Q: The target is thioredoxin, with this sequence: MHTCAMTSAPPLLVAGLCAQWCGTCREYLPMFERQGVAFDGKTRFEWVDIEDHDEVLGALDVENFPTLLIARGDEVLFYGVVTPHEQTLARLVQTALDGDLKPVNDPQLAGLPQRVRQAM

The starting minibinder is: SKFFIFLKKLAPRVGMSQKDYHRVAAVRQDINYTMGPVDESNFDEILSKYRKYLPSMSDEDLEEIVRFQINN

Structure prediction before any mutation:
Amino acid sequence: MHTCAMTSAPPLLVAGLCAQWCGTCREYLPMFERQGVAFDGKTRFEWVDIEDHDEVLGALDVENFPTLLIARGDEVLFYGVVTPHEQTLARLVQTALDGDLKPVNDPQLAGLPQRVRQAM
Amino acid sequence: SKFFIFLKKLAPRVGMSQKDYHRVAAVRQDINYTMGPVDESNFDEILSKYRKYLPSMSDEDLEEIVRFQINN
């Protein structure tokens, strides 16, 4: 564990955007929580439910739930619909931690990571 | 998709809040996930589900959404 480096660097944000009453979201949440534990100390996992925190989504055009956001600082590294496969999530998070994801340049996503951090 | 093209046109016309926009998307997906293909025989069941999560929207507007989902 790189205690000095980790305490001086912002953790990777991993957010799930959902409506808690949807079946797909209910199925995904346990695996999302397990990965939050598995990556503890390296990441910040946040579950964003539209019933509690729709202001986070704002005018964002979300067609499917769950939708996954991965960000470092203000830089979005992933935004997309996810399948309920735990190893797919784990690999994606690790790839992001390794610095191997190309940033997503979508104006609709501007400010989204900060809105998650402020609300959660 | 045809549904989201429709929804993007409907939302400003009926003054849909952003939260209700996201709720419509979520209800539609949940219907597809739990019920699979739907038709006119499901109209009342689907409408009831939309009403549950969208209490601020009028029945007229919800019926328009349901008809679109059934036919597309």

A: The structures and all effects on binding are computed predictions, not measurements.

Q: What does N42→Q + Y53→H do to the minibinder's binding?

A: It is predicted to impair binding, so the starting sequence remains the working design. Both positions are in helix 3, and 42 makes no lasting target contact either way. Histidine at 53 still rests against target W21, but its smaller, more polar ring may suit tryptophan less well. Binder H22 also loses a hydrogen bond to target D54.

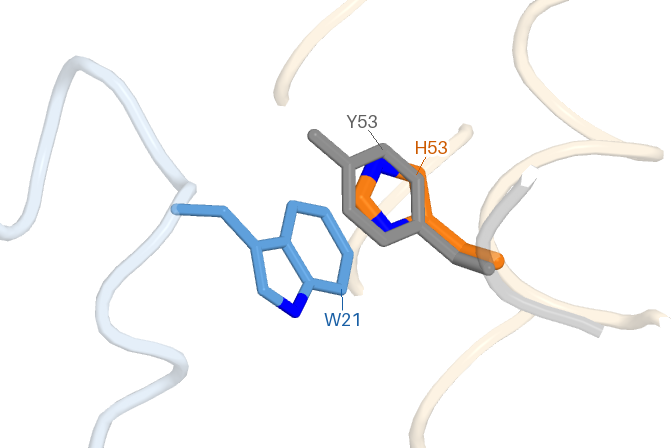
Y53→H beside target W21, with the old side chain gray, the new one orange and target residues blue. Throughout, dashed lines are the polar contacts of just the one model drawn; the text follows the consensus of the predictions, so the two can differ.

Q: Is K9→A + Y53→N likely to make the binder stickier?

A: No, it is predicted to be far less sticky. Position 9, in helix 1, has no stable contact before or after, while asparagine at 53 only grazes target W21. Losing the aromatic ring is a plausible cost, though contacts also shift around binder Q18, K19 and Y21.

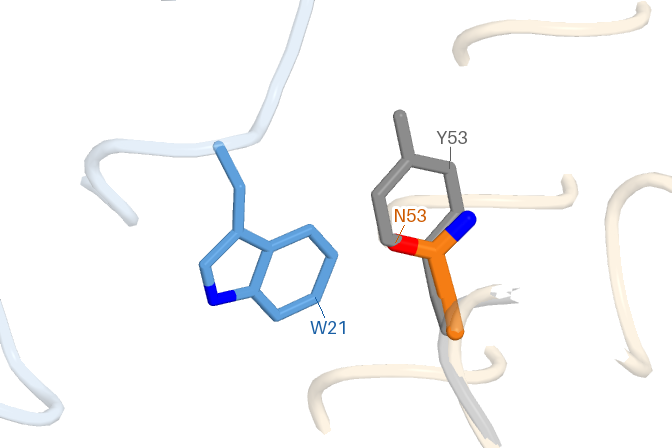
Y53→N near target W21, with the old binder superimposed on the new pose.

Q: How would K19→R + V27→N change the interaction?

A: It would be expected to weaken it greatly. In helix 2, arginine at 19 forms a salt bridge with target E51 but gives up lysine's hydrogen bond to that residue's backbone and its contacts with target D54. Asparagine at 27 loses valine's nonpolar contact with target W21. Either change could be responsible.

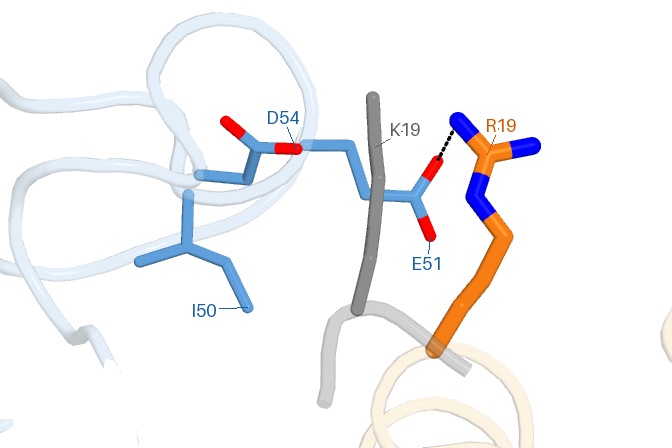
K19→R with target I50, E51 and D54.

Q: Explain what F4→M + K19→L does to binding.

A: It enhances predicted binding, and this variant becomes the working design. Methionine in helix 1 lies against target E63, as phenylalanine does. Leucine trades the hydrogen bonds at 19 for packing against target I50 while staying against D54, suggesting that a nonpolar side chain suits this spot. Binder S1 also gains a hydrogen bond to target E63, and binder K8 and R23 settle against target D61 and W21, respectively. Neither mutation can be credited alone.

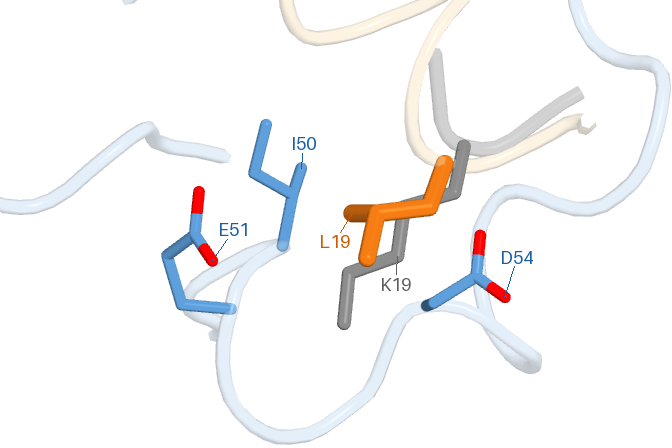
K19→L with target I50, E51 and D54.

Q: Is R23→I + V27→F likely to make it stickier?

A: No, predicted binding is far weaker, with no reliable placement of the binder. In the working design, both helix 2 residues touch target W21, and R23 forms a salt bridge with target E51. Isoleucine cannot supply that charge, and phenylalanine may crowd the tryptophan.

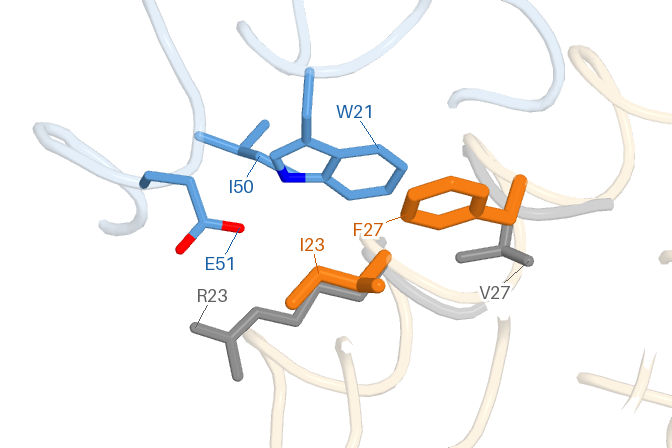
R23→I + V27→F overlaid on the earlier pose, with target W21, I50 and E51.

Q: How would A25→P + V27→I change the interaction?

A: It would strengthen it, according to the prediction, and both mutations join the working design. Alanine at 25 only brushes target V62 and E63, whereas proline sits against E63. Isoleucine keeps the contact with target W21, and its extra carbon may fill the space better. Binder Q18 also gains hydrogen bonds to target D54. Proline often disturbs helices, so helix 2 may adjust slightly, but each mutation's share is unknown.

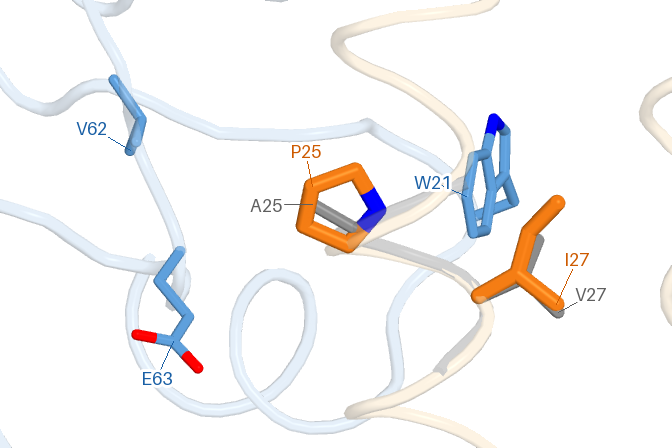
A25→P + V27→I with target W21, V62 and E63.

Q: What does F3→Y + D30→N do to binding?

A: It severely impairs predicted binding, leaving no trustworthy pose. Binder F3, in helix 1, hardly reaches target E63, but binder D30, in helix 2, touches target C22 and hydrogen-bonds to the backbone of G23. A charged carboxylate may hold that backbone better than a neutral amide does, although the tyrosine could also contribute.

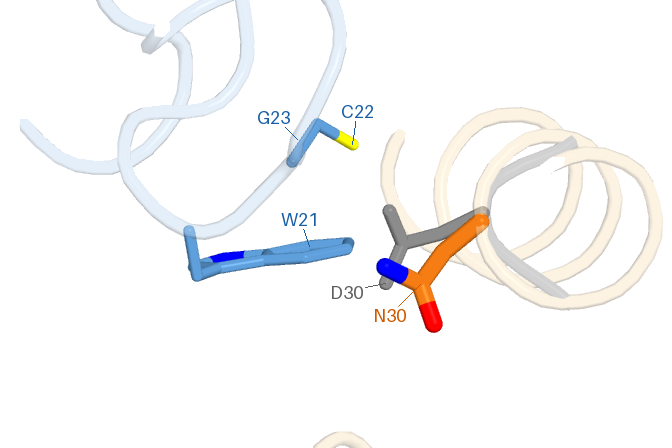
D30→N overlaid on the earlier pose, with target W21, C22 and G23.

Q: Would R23→Y + R28→Y make the binder stickier?

A: No, it is expected to be much less sticky, and its position on the target is uncertain. These helix 2 arginines form salt bridges, R23 with target E51 and R28 with target E63. Tyrosine at 23 might still meet target W21, but neither ring replaces the positive charge that complements this acidic surface.

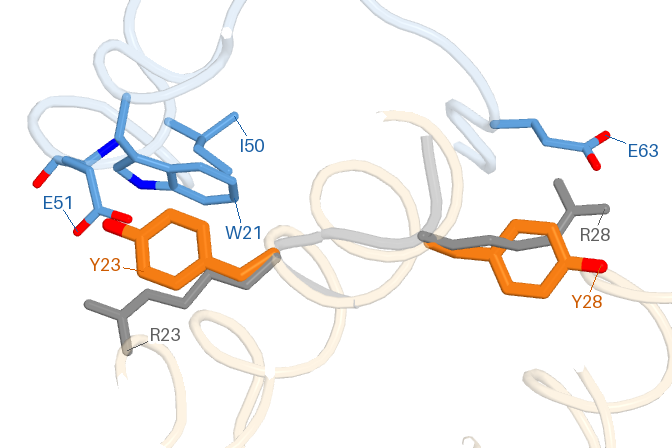
R23→Y + R28→Y overlaid on the earlier pose, with target W21, I50, E51 and E63.

Q: How would P25→A + Q29→N change the interaction?

A: It would weaken the modelled interaction. Alanine still touches target E63. Asparagine at 29, in helix 2, keeps glutamine's hydrogen bonds to target T24 and the F65 backbone, and its packing against N64 and F65. These contacts therefore don't explain the drop, though hydrogen bonds rearrange around binder Q18 and H22.

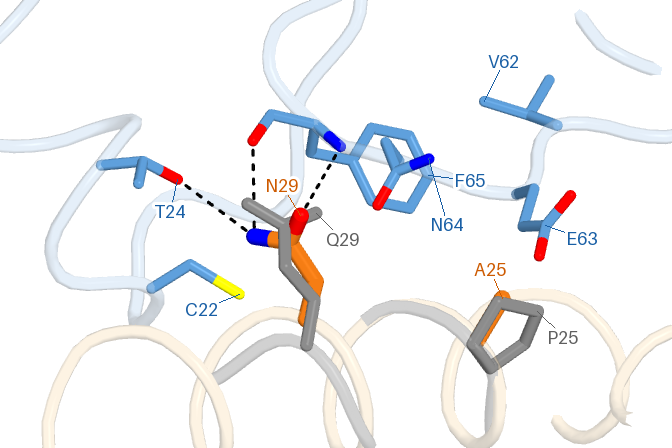
P25→A + Q29→N with target T24, E63, N64 and F65.

Q: Explain what Y21→E + Q29→E does to binding.

A: It is predicted to impair binding sharply, and no dependable complex emerges. Binder Y21, in helix 2, hydrogen-bonds to target D61, which would probably repel a glutamate. At 29, glutamate has glutamine's shape but cannot donate a side-chain hydrogen bond, which may matter beside target T24 and the F65 backbone.

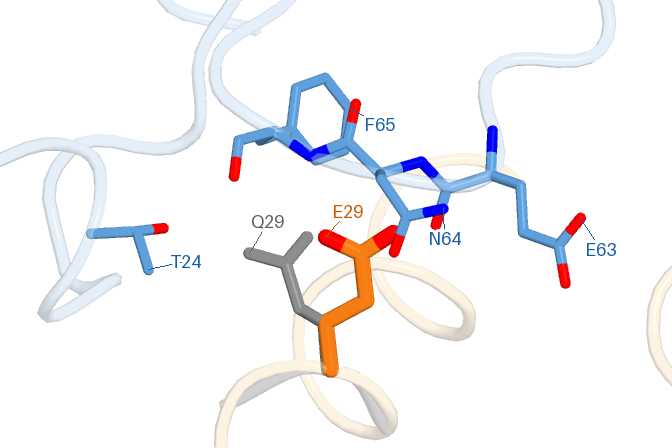
Q29→E overlaid on the earlier pose, with target T24, E63, N64 and F65.

Q: Is Q18→F + Y33→F likely to make it stickier?

A: No, it is computed to be far less sticky, with no convincing bound arrangement. Toward opposite ends of helix 2, binder Q18 hydrogen-bonds to target D54 and binder Y33 to target E27. Phenylalanine's side chain can do neither, so both ends may lose an anchor.

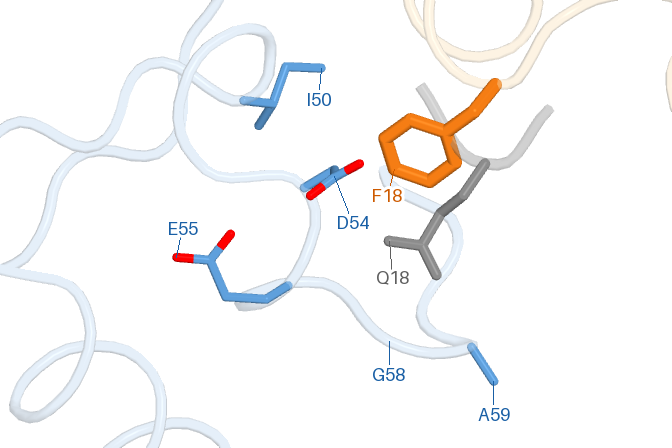
Q18→F with target D54, G58 and A59.

Q: How would Q29→L + D30→W change the interaction?

A: It would weaken it greatly in the prediction, which cannot place the binder reliably. The original pair hydrogen-bonds to target T24 and the backbones of G23 and F65. Leucine has no polar side-chain group and tryptophan is much bulkier than aspartate, so unpaired polar groups and crowding are both plausible causes.

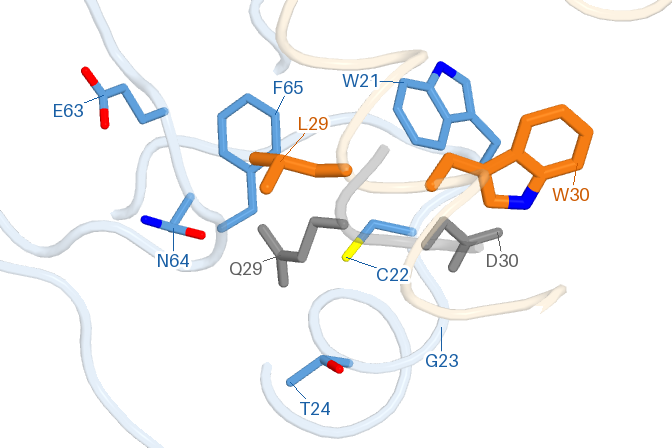
Q29→L + D30→W with target C22, G23, T24 and F65.

Q: What does L19→M + R23→L do to binding?

A: It strongly impairs modelled binding. Methionine stays against target E51 and D54 but loses I50, a contact that binder H22 also loses. Leucine at 23 reaches target I50 and E51, yet gives up the salt bridge and the contact with target W21. Arginine may fit because it offers both a long packing surface and a charged tip.

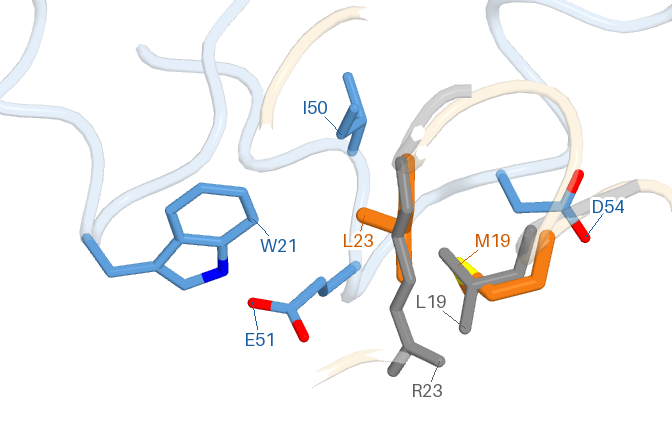
L19→M + R23→L with target W21, I50, E51 and D54.

Q: Would S1→T + Q29→P make the binder stickier?

A: No, expected binding is far weaker, and the pose is in doubt. Threonine could in principle keep the N-terminal serine's hydrogen bond to target E63. Proline is the likelier problem, since it removes the amide that engages target T24 and F65 and puts a second proline into helix 2.

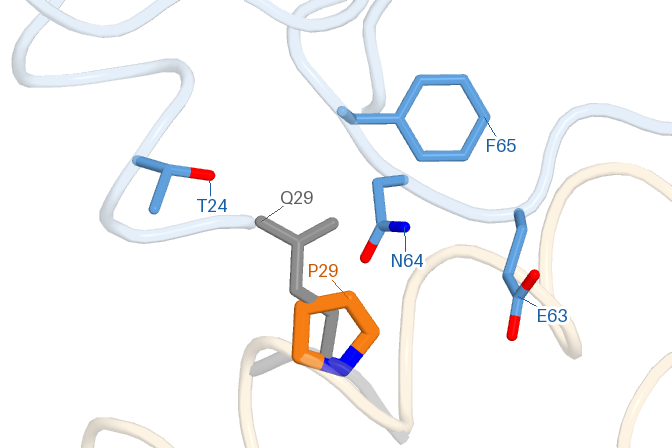
Q29→P overlaid on the earlier pose, with target T24, E63, N64 and F65.

Q: How would M4→F + L19→K change the interaction?

A: Restoring these starting residues is predicted to weaken it. Phenylalanine touches target V62 as well as D61 and E63. Lysine hydrogen-bonds to the backbones of target I50 and E51 and forms a salt bridge with D54, but lacks leucine's packing against I50. Those polar contacts may not repay the cost of taking lysine out of water, though position 4 could matter too.

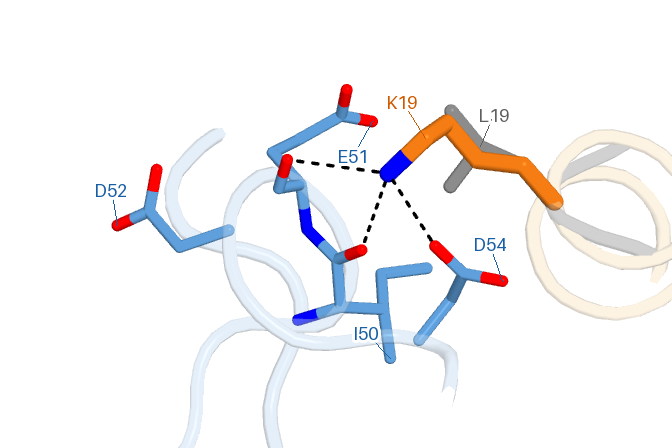
L19→K with target I50, E51, D52 and D54.

Q: Explain what R23→P + Y33→W does to binding.

A: It greatly impairs predicted binding, with no credible docked structure. Proline removes the arginine that meets target W21 and E51, and may distort helix 2. Binder Y33 lies against target G23 and T24 while bonding to E27, a fit that the larger tryptophan may not reproduce.

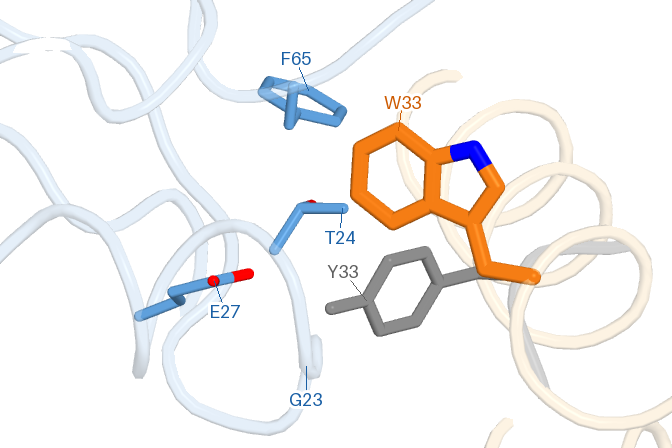
Y33→W overlaid on the earlier pose, with target G23, T24, E27 and F65.

Q: Which design comes out best overall?

A: The working design with F4→M + K19→L + A25→P + V27→I does. It is predicted to bind far better than the start, with a confidently modelled interface. Its sequence is: SKFMIFLKKLAPRVGMSQLDYHRVPAIRQDINYTMGPVDESNFDEILSKYRKYLPSMSDEDLEEIVRFQINN

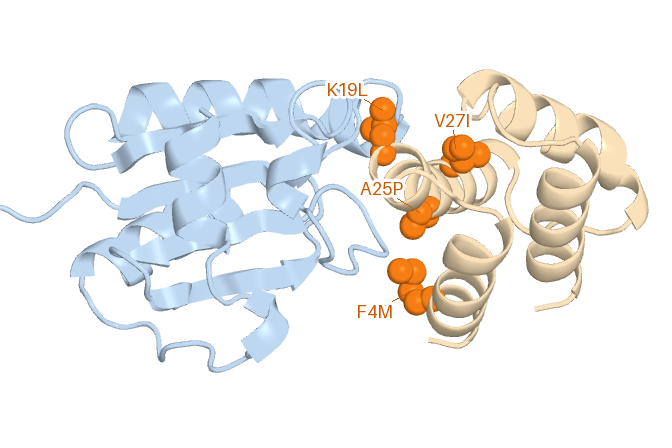
The whole final complex, with the target pale blue, the binder pale orange and the side chains that differ from the start as orange spheres.

Q: What does this target want from a binder?

A: The predictions favor an interface carried mainly by helix 2, although paired mutations make each position's role an inference. Target W21 is surrounded by a small residue at binder position 26, a branched nonpolar one at 27, arginine at 23 and tyrosine at 53. Leucine at 19, against target I50, is favored together with methionine at 4, as is proline at 25 together with isoleucine at 27.

Around that packing, binder K8, R23 and R28 supply positive charges for target D61, E51 and E63, respectively. Binder Q29 and D30 hydrogen-bond to the target's backbone, while binder Q18, Y21 and Y33 bond to its acidic side chains.

The predictions disfavor variants that remove those arginines, put small polar residues beside target W21, add glutamates at 21 and 29, or replace the hydrogen-bonding residues at 29, 30 and 33, even with close relatives.